Engineer: What is the target?

Analyst: Endoribonuclease YbeY from Chloroflexota, or possibly one domain of it. The site is an exposed patch of strands flanked by helices and loops.

Engineer: The target sequence is: MLECELSVQIDQPFQGCVDGEWLRRVVEETLAREGVSSRVELGLVITDTETIRQLNKSYRGRDEATDVLSFALLEDLEPTPFINPPDGVLHLGEVILCYPQASLQAEEHHHPIERELALLVIHGVLHLLGHDDEEPEAEAKMRAREERILGELKYDRLL

The starting minibinder, our first reference, is: SYLEEFKELIEEMKEVIAEQEELKEKSNLIRVLLFRLKAALKQVEIWVKALEEAGPENKEIIKVLKGLAKTAKEIMEFARETIEEVRN

Predicted complex (target, then binder):
């Protein structure tokens, strides 16, 4: 049975704009569809453009805003082949979302903001789970996974 | 690696705090870094406990991890106080 401990931080400008319980369901559905059956924990942050720009500059070398950053903390422990850490809880890392960028993308794509946020959360969690989108085939596979998970959330009917 | 990522997060927080004249403008950045450092510290403390139970062969890495955890706690306390001062 999946046990997920999700910590959510919604920075002040966006407290009333984001349904944290909705995003928790998005995370849980993503983990379930990806076959995660262990105890896991991860963090989710909703923040502003300048904050994510500084993170992107510091950690990716790109001085520009982006819609989502993922920080995998303990993806693969070098000294052991075990999937889970000693307490039996796999810490996946953190997903950081830029709300203003998500809002712009929702408008450009003609989607509700809730759908765009869900897509970005799914994308970030898939990265924490080790999926990549560097090659066209990998990108296509990742998009297919994202669309499948989004469809399971029933929010798809609002598109 | 895990140890290097934890060490890098500590150093990033030190650098952000060292830019004191900009701390008000970086409040959300500090909150994000605190969020991440809190999670990393929890993991470090779990690993330290497991390594101590595994026996004496890990004494050197345990010492390094405990030092980093102490530094992280001090930096987090200072960062939280700084955010409180900006709010007042």
């Amino acid at each position: 049975m999946l046990e997920c401990e999700l910590s959510v931080q919604i920075d002040q400008p966006f407290q009333g704009c984001v349904d944290g319980e909705w995003l928790r369901r998005v995370v849980e559905e993503t983990l379930a569809r990806e076959g995660v059956s262990s105890r896991v924990e991860l963090g989710l942050v909703i923040t502003d453009t300048e904050t994510i720009r500084q993170l992107n500059k510091s950690y990716r070398g790109r001085d520009e805003a982006t819609d989502v950053l993922s920080f995998a903390l303990l993806e693969d422990l070098e000294p052991t082949p075990f999937i889970n850490p000693p307490d039996g809880v796999l810490h996946l890392g953190e997903v950081i979302l830029c709300y203003p960028q998500a809002s712009l993308q929702a408008e450009e794509h003609h989607h509700p903001i809730e759908r765009e946020l869900a897509l970005l959360v799914i994308h970030g969690v898939l990265h924490l789970l080790g999926h990549d989108d560097e090659e066209p085939e990998a990108e296509a596979k990742m998009r297919a996974r994202e669309e499948r998970i989004l469809g399971e959330l029933k929010y798809d009917r609002l598109l | 690696s895990y140890l290097e990522e934890f060490k890098e997060l500590i150093e990033e927080m030190k650098e952000v705090i060292a830019e004191q004249e900009e701390l008000k403008e970086k409040s959300n950045l500090i909150r994000v870094l605190l969020f991440r450092l809190k999670a990393a510290l929890k993991q470090v403390e779990i690993w330290v406990k497991a390594l101590e139970e595994a026996g004496p062969e890990n004494k050197e890495i345990i010492k390094v991890l405990k030092g980093l955890a102490k530094t992280a706690k001090e930096i987090m306390e200072f960062a939280r106080e700084t955010i409180e001062e900006v709010r007042n």

Analyst: That binder engages mainly through its second helix. All structures and outcomes here come from computational prediction, so real binding may differ.

Engineer: Would the binder replacements L33M+W47L be worth keeping?

Analyst: No, predicted binding declines sharply, leaving no reliable pose. Binder L33 only grazes target L55, while W47 rests against target L77, P85 and P86. Leucine may be too small to cover that loop, but either replacement could be responsible.

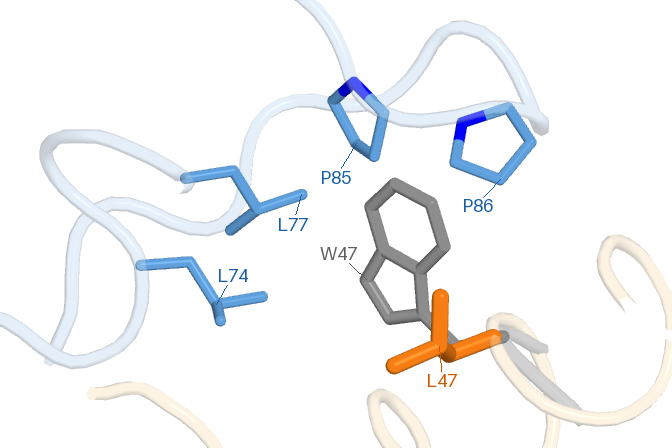
W47L is overlaid on the earlier pose near target L74, L77, P85 and P86, with the old side chain gray, the new one orange and target residues blue. Throughout, dashed lines are the polar contacts of just the one model drawn; a bond that most other predictions lack is treated as absent in the text.

Engineer: Does binding get worse or better with L9K+I46M?

Analyst: Much worse, the model suggests, and it cannot place the binder convincingly. Binder L9 skims target Y59, and I46 lies against target D87. Putting a charge in place of leucine might disturb the binder's own packing, though methionine's flexibility could also matter.

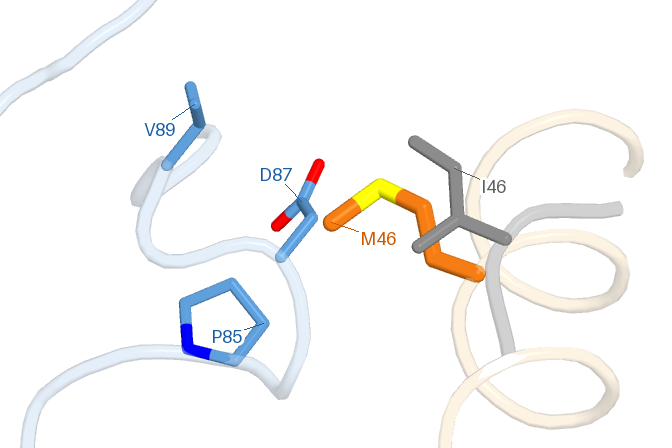
I46M is overlaid on the earlier pose near target P85, D87 and V89.

Engineer: What is the expected effect of R31E+R36G?

Analyst: It is expected to diminish binding greatly, with no dependable pose. Binder R31 makes a backbone hydrogen bond with target Q9, and R36 lies against target F71 and E94. Losing both positive charges probably suits this acidic surface poorly, and glycine can destabilize a helix.

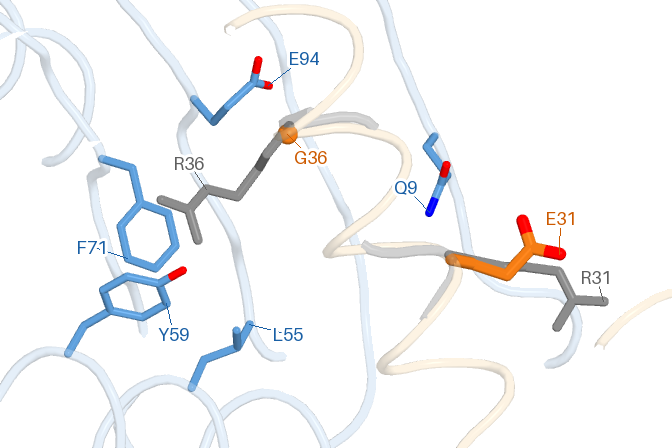
R36G and R31E are shown with target Q9, L55, Y59, F71 and E94.

Engineer: Would L9F+L33V be worth adopting?

Analyst: No, modelled binding falls steeply and the pose becomes uncertain. These binder leucines only brush target Y59 and L55, so contacts explain little. They may support the helical bundle, though neither is changed alone.

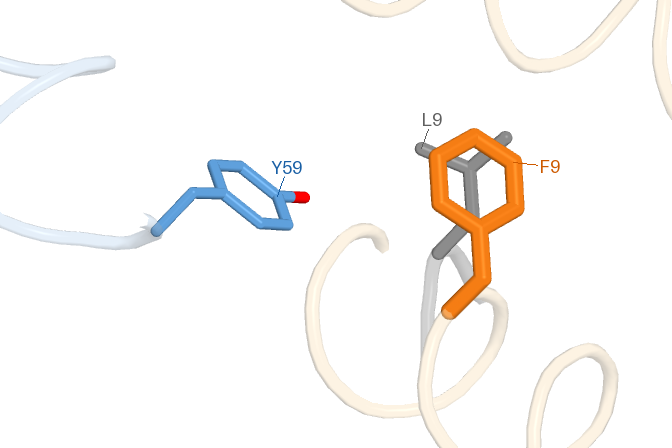
L9F is overlaid on the earlier pose beside target Y59.

Engineer: Is binding worse or better with Q43L+F78Q?

Analyst: Better, by prediction, so this becomes the reference. Binder Q43 hydrogen bonds to target E41 and touches L74 and H91; leucine keeps only the H91 packing. Neither residue at binder position 78 makes lasting contact here, while binder N28 gains a hydrogen bond to the backbone of target Q12. Neither replacement can take sole credit.

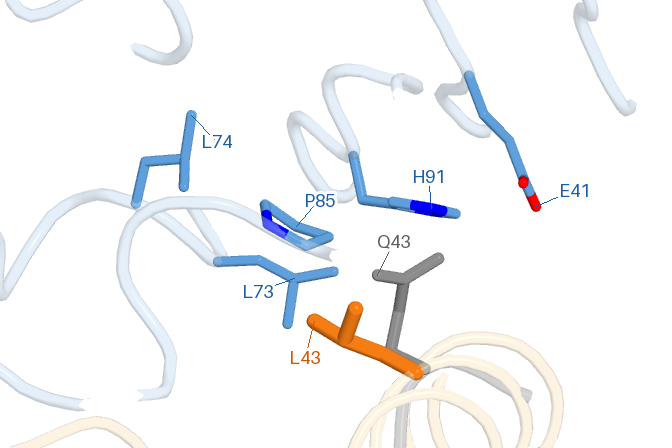
Q43L is shown with target E41, L73, L74, P85 and H91.

Engineer: What should I expect from E12N+V32T?

Analyst: It is expected to enhance binding, and both replacements join the reference. At binder position 12, the hydrogen bond moves from target S58 to Y59, and packing on Y59 persists. Binder T32, like valine, lightly touches target Q9, V45 and their neighbors. Shedding a negative charge may help near an acidic target, but that is an inference from a paired change.

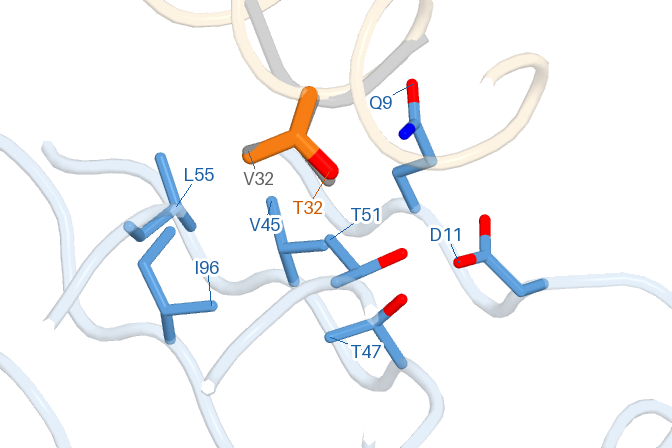
V32T is shown with target Q9, D11, V45, T47, T51, L55 and I96.

Engineer: Would E5A be worth keeping?

Analyst: Not especially; predicted binding barely changes, so the reference stands. Binder E5 just reaches target A72 and L73, and alanine loses that touch, which apparently contributes little.

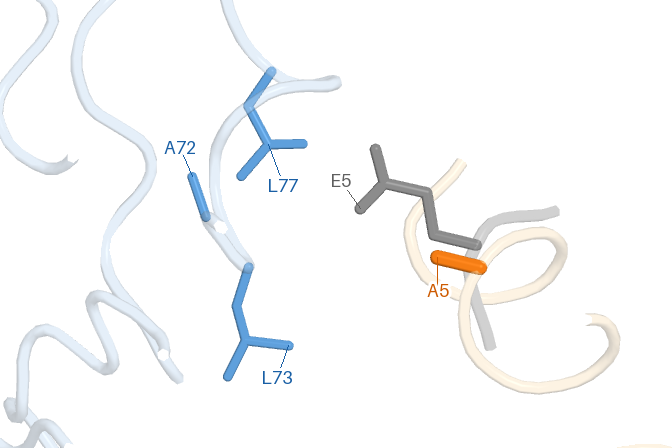
E5A is shown with target A72, L73 and L77.

Engineer: Does F35L+I61F make binding worse or better?

Analyst: Most likely neither, by the model, and it is not adopted. Binder F35 covers target S7, Q9, G43, V45 and E94. Leucine gives up S7 and G43, but binder T32 gains a hydrogen bond to target Q9 and packing on V45, perhaps compensating. Binder position 61 has no stable contact either way.

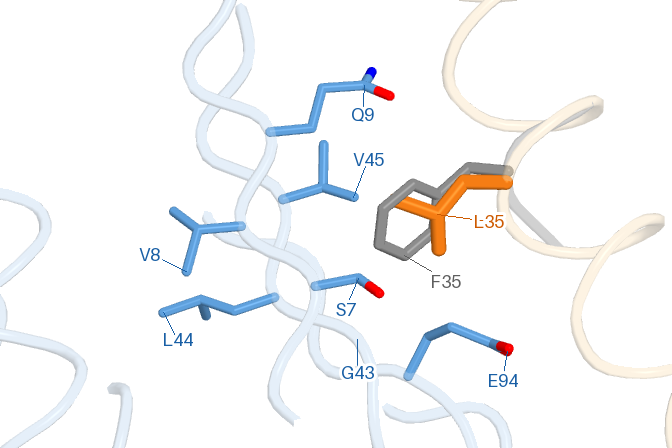
F35L is shown with target S7, V8, Q9, G43, L44, V45 and E94.

Engineer: What is the expected effect of K59P?

Analyst: It is expected to enhance binding greatly, and it enters the reference. Neither lysine nor proline holds a target contact, yet the interface shifts. Binder L43, V64 and L68 gain packing on target L73, L77 and L74, respectively. Binder Y2 leaves target L73, and binder W47 and L51 leave target F82. Proline restricts the backbone and may set the start of the third helix so that it meets this hydrophobic loop better.

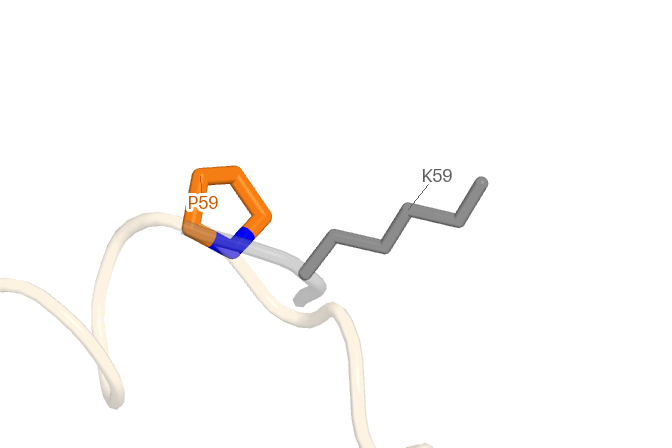
K59P is shown with the old binder overlaid on the new pose and no target residue close enough to draw.

Engineer: Would K63R be worth adopting?

Analyst: Not especially; computed binding holds level, so lysine stays. Binder K63 grazes target L77, whereas arginine keeps the charge but finds no lasting partner.

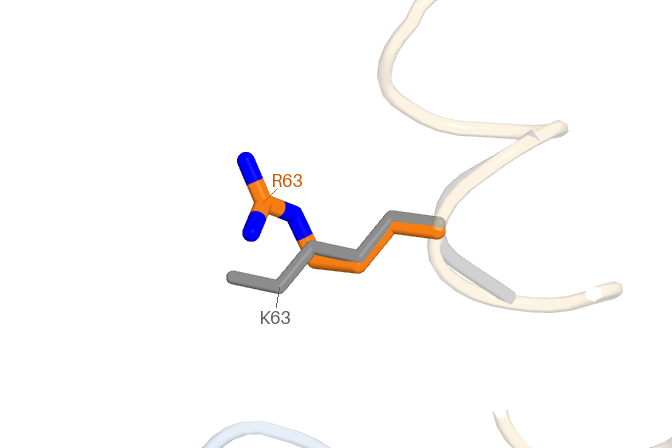
K63R is shown with no target residue close enough to draw.

Engineer: Is binding worse or better with N28L+V64W?

Analyst: Far worse in the prediction, with no credible pose. Binder N28 sits against target D11 and hydrogen bonds to D48, a bond leucine's side chain cannot make. Binder V64 fits against target L77 and I83, where tryptophan may be too bulky. Either could explain the loss.

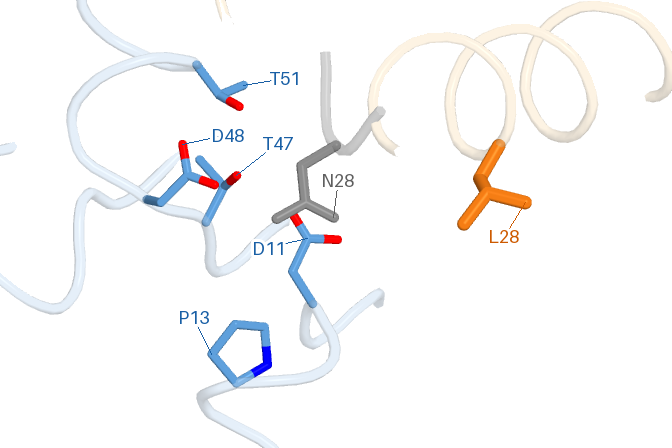
N28L is overlaid on the earlier pose near target D11, P13, T47, D48 and T51.

Engineer: What should I expect from I61T?

Analyst: Essentially no effect on binding is expected, and the reference stands. Binder I61 brushes target I83, and the smaller, polar threonine loses that marginal contact at no evident cost.

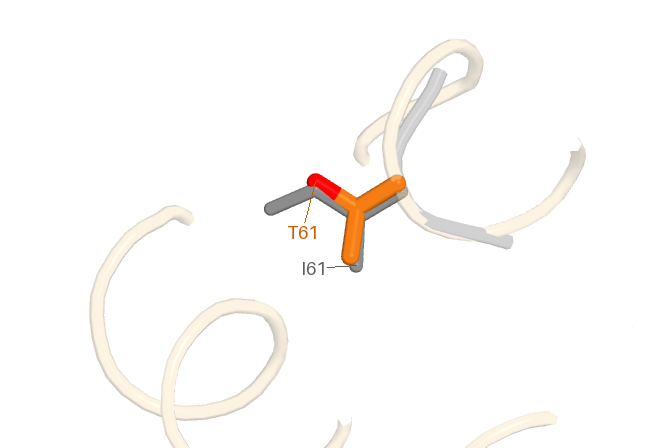
I61T is shown with no target residue close enough to draw.

Engineer: Would K42R+W47Y be worth keeping?

Analyst: Not especially; predicted binding is much the same, so we leave it. Arginine preserves binder K42's salt bridge with target E41. Tyrosine keeps binder W47's packing on target P86 but not I83, and binder R31 loses its backbone bond to target Q9. Retaining the charge and an aromatic ring may suffice.

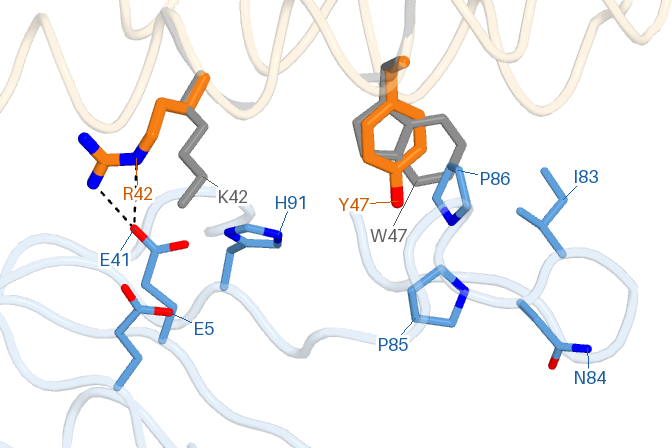
W47Y and K42R are shown with target E5, E41, I83, N84, P85, P86 and H91.

Engineer: Does E22K+T71N make binding worse or better?

Analyst: Most likely neither, as modelled, and the reference is unchanged. Binder position 22 has no regular target contact with either charge, and position 71 skims target L73 before and after. Binder V64 loses its packing on target L77 without apparent penalty.

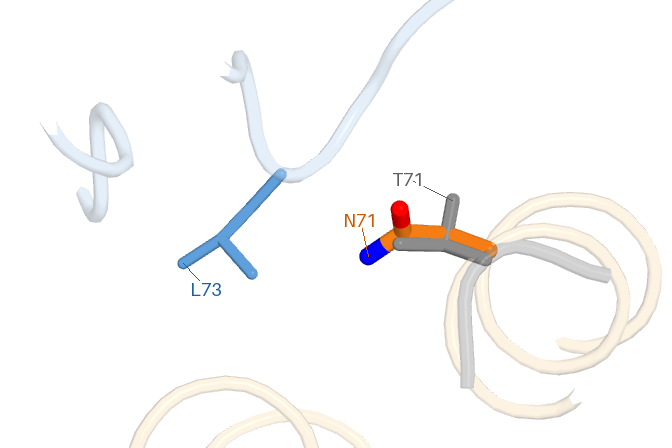
T71N is shown beside target L73.

Engineer: What is the expected effect of L43A+W47F?

Analyst: Binding is expected to stay about level, so neither is kept. Binder L43 nestles against target L73 and H91, while alanine only grazes L73. Phenylalanine retains tryptophan's contacts with target I83 and P86. The third helix may compensate: binder V64 moves from target L77 to L74, binder L68 gains target L73, and binder T71 hydrogen bonds to that residue's backbone.

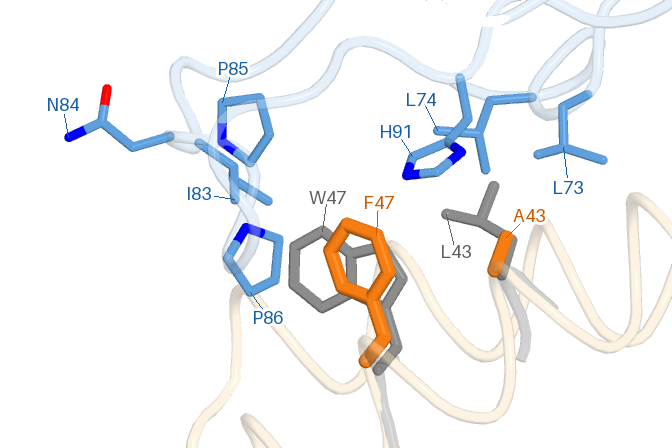
W47F and L43A are shown with target L73, L74, I83, N84, P85, P86 and H91.

Engineer: Would F35H+R36M be worth adopting?

Analyst: No, predicted binding declines. At binder position 35, histidine keeps target S7, Q9 and V45, loses G43, and hydrogen bonds to E94. Methionine lies against target Y59 and F71 but forfeits binder R36's salt bridge with target E94. Binder T32 gains packing on target V45. The lost charge or the more polar ring may outweigh these gains.

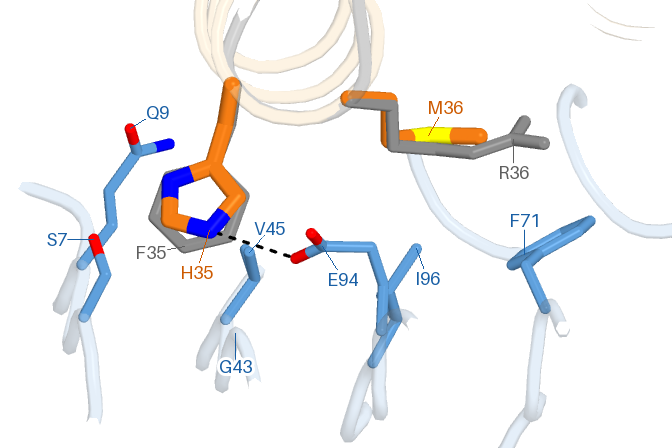
F35H and R36M are shown with target S7, Q9, G43, V45, F71, E94 and I96.

Engineer: Which design comes out best overall?

Analyst: The one carrying E12N+V32T+Q43L+K59P+F78Q, predicted to bind far better than the start, with a confidently modelled interface. Its sequence is: SYLEEFKELIENMKEVIAEQEELKEKSNLIRTLLFRLKAALKLVEIWVKALEEAGPENPEIIKVLKGLAKTAKEIMEQARETIEEVRN

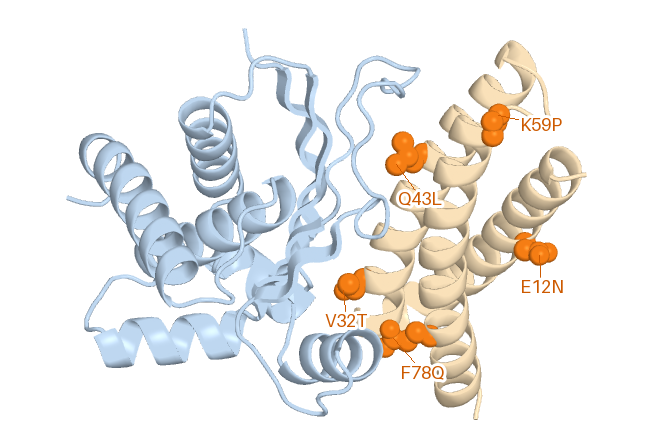
The final complex has the target in pale blue, the binder in pale orange and the side chains that differ from the start as orange spheres.

Engineer: What does this target want from a binder?

Analyst: The predictions favor a second helix with hydrophobic side chains among polar anchors. Binder F35 covers the strands around target V45, with leucine tolerated, and binder L29 meets target T51, Q54 and L55. Binder N28 hydrogen bonds to target D48, while positive side chains at binder 31, 36 and 42 pair with target D11, E94 and E41.

Along the target's loop around P86, they favor binder I46, A50 and an aromatic ring at 47. Binder P59 seems to help bring V64 and L68 onto target L77 and L74. In the final pose, binder K70 also pairs with target D76, and binder Q78 hydrogen bonds to target S58 and the Q54 backbone.

The predictions discourage removing binder R36's charge, making position 28 hydrophobic, enlarging V64, putting leucine at 47, or disturbing L9, L33, R31 or I46. Each warning rests on paired replacements, so the individual culprits remain uncertain.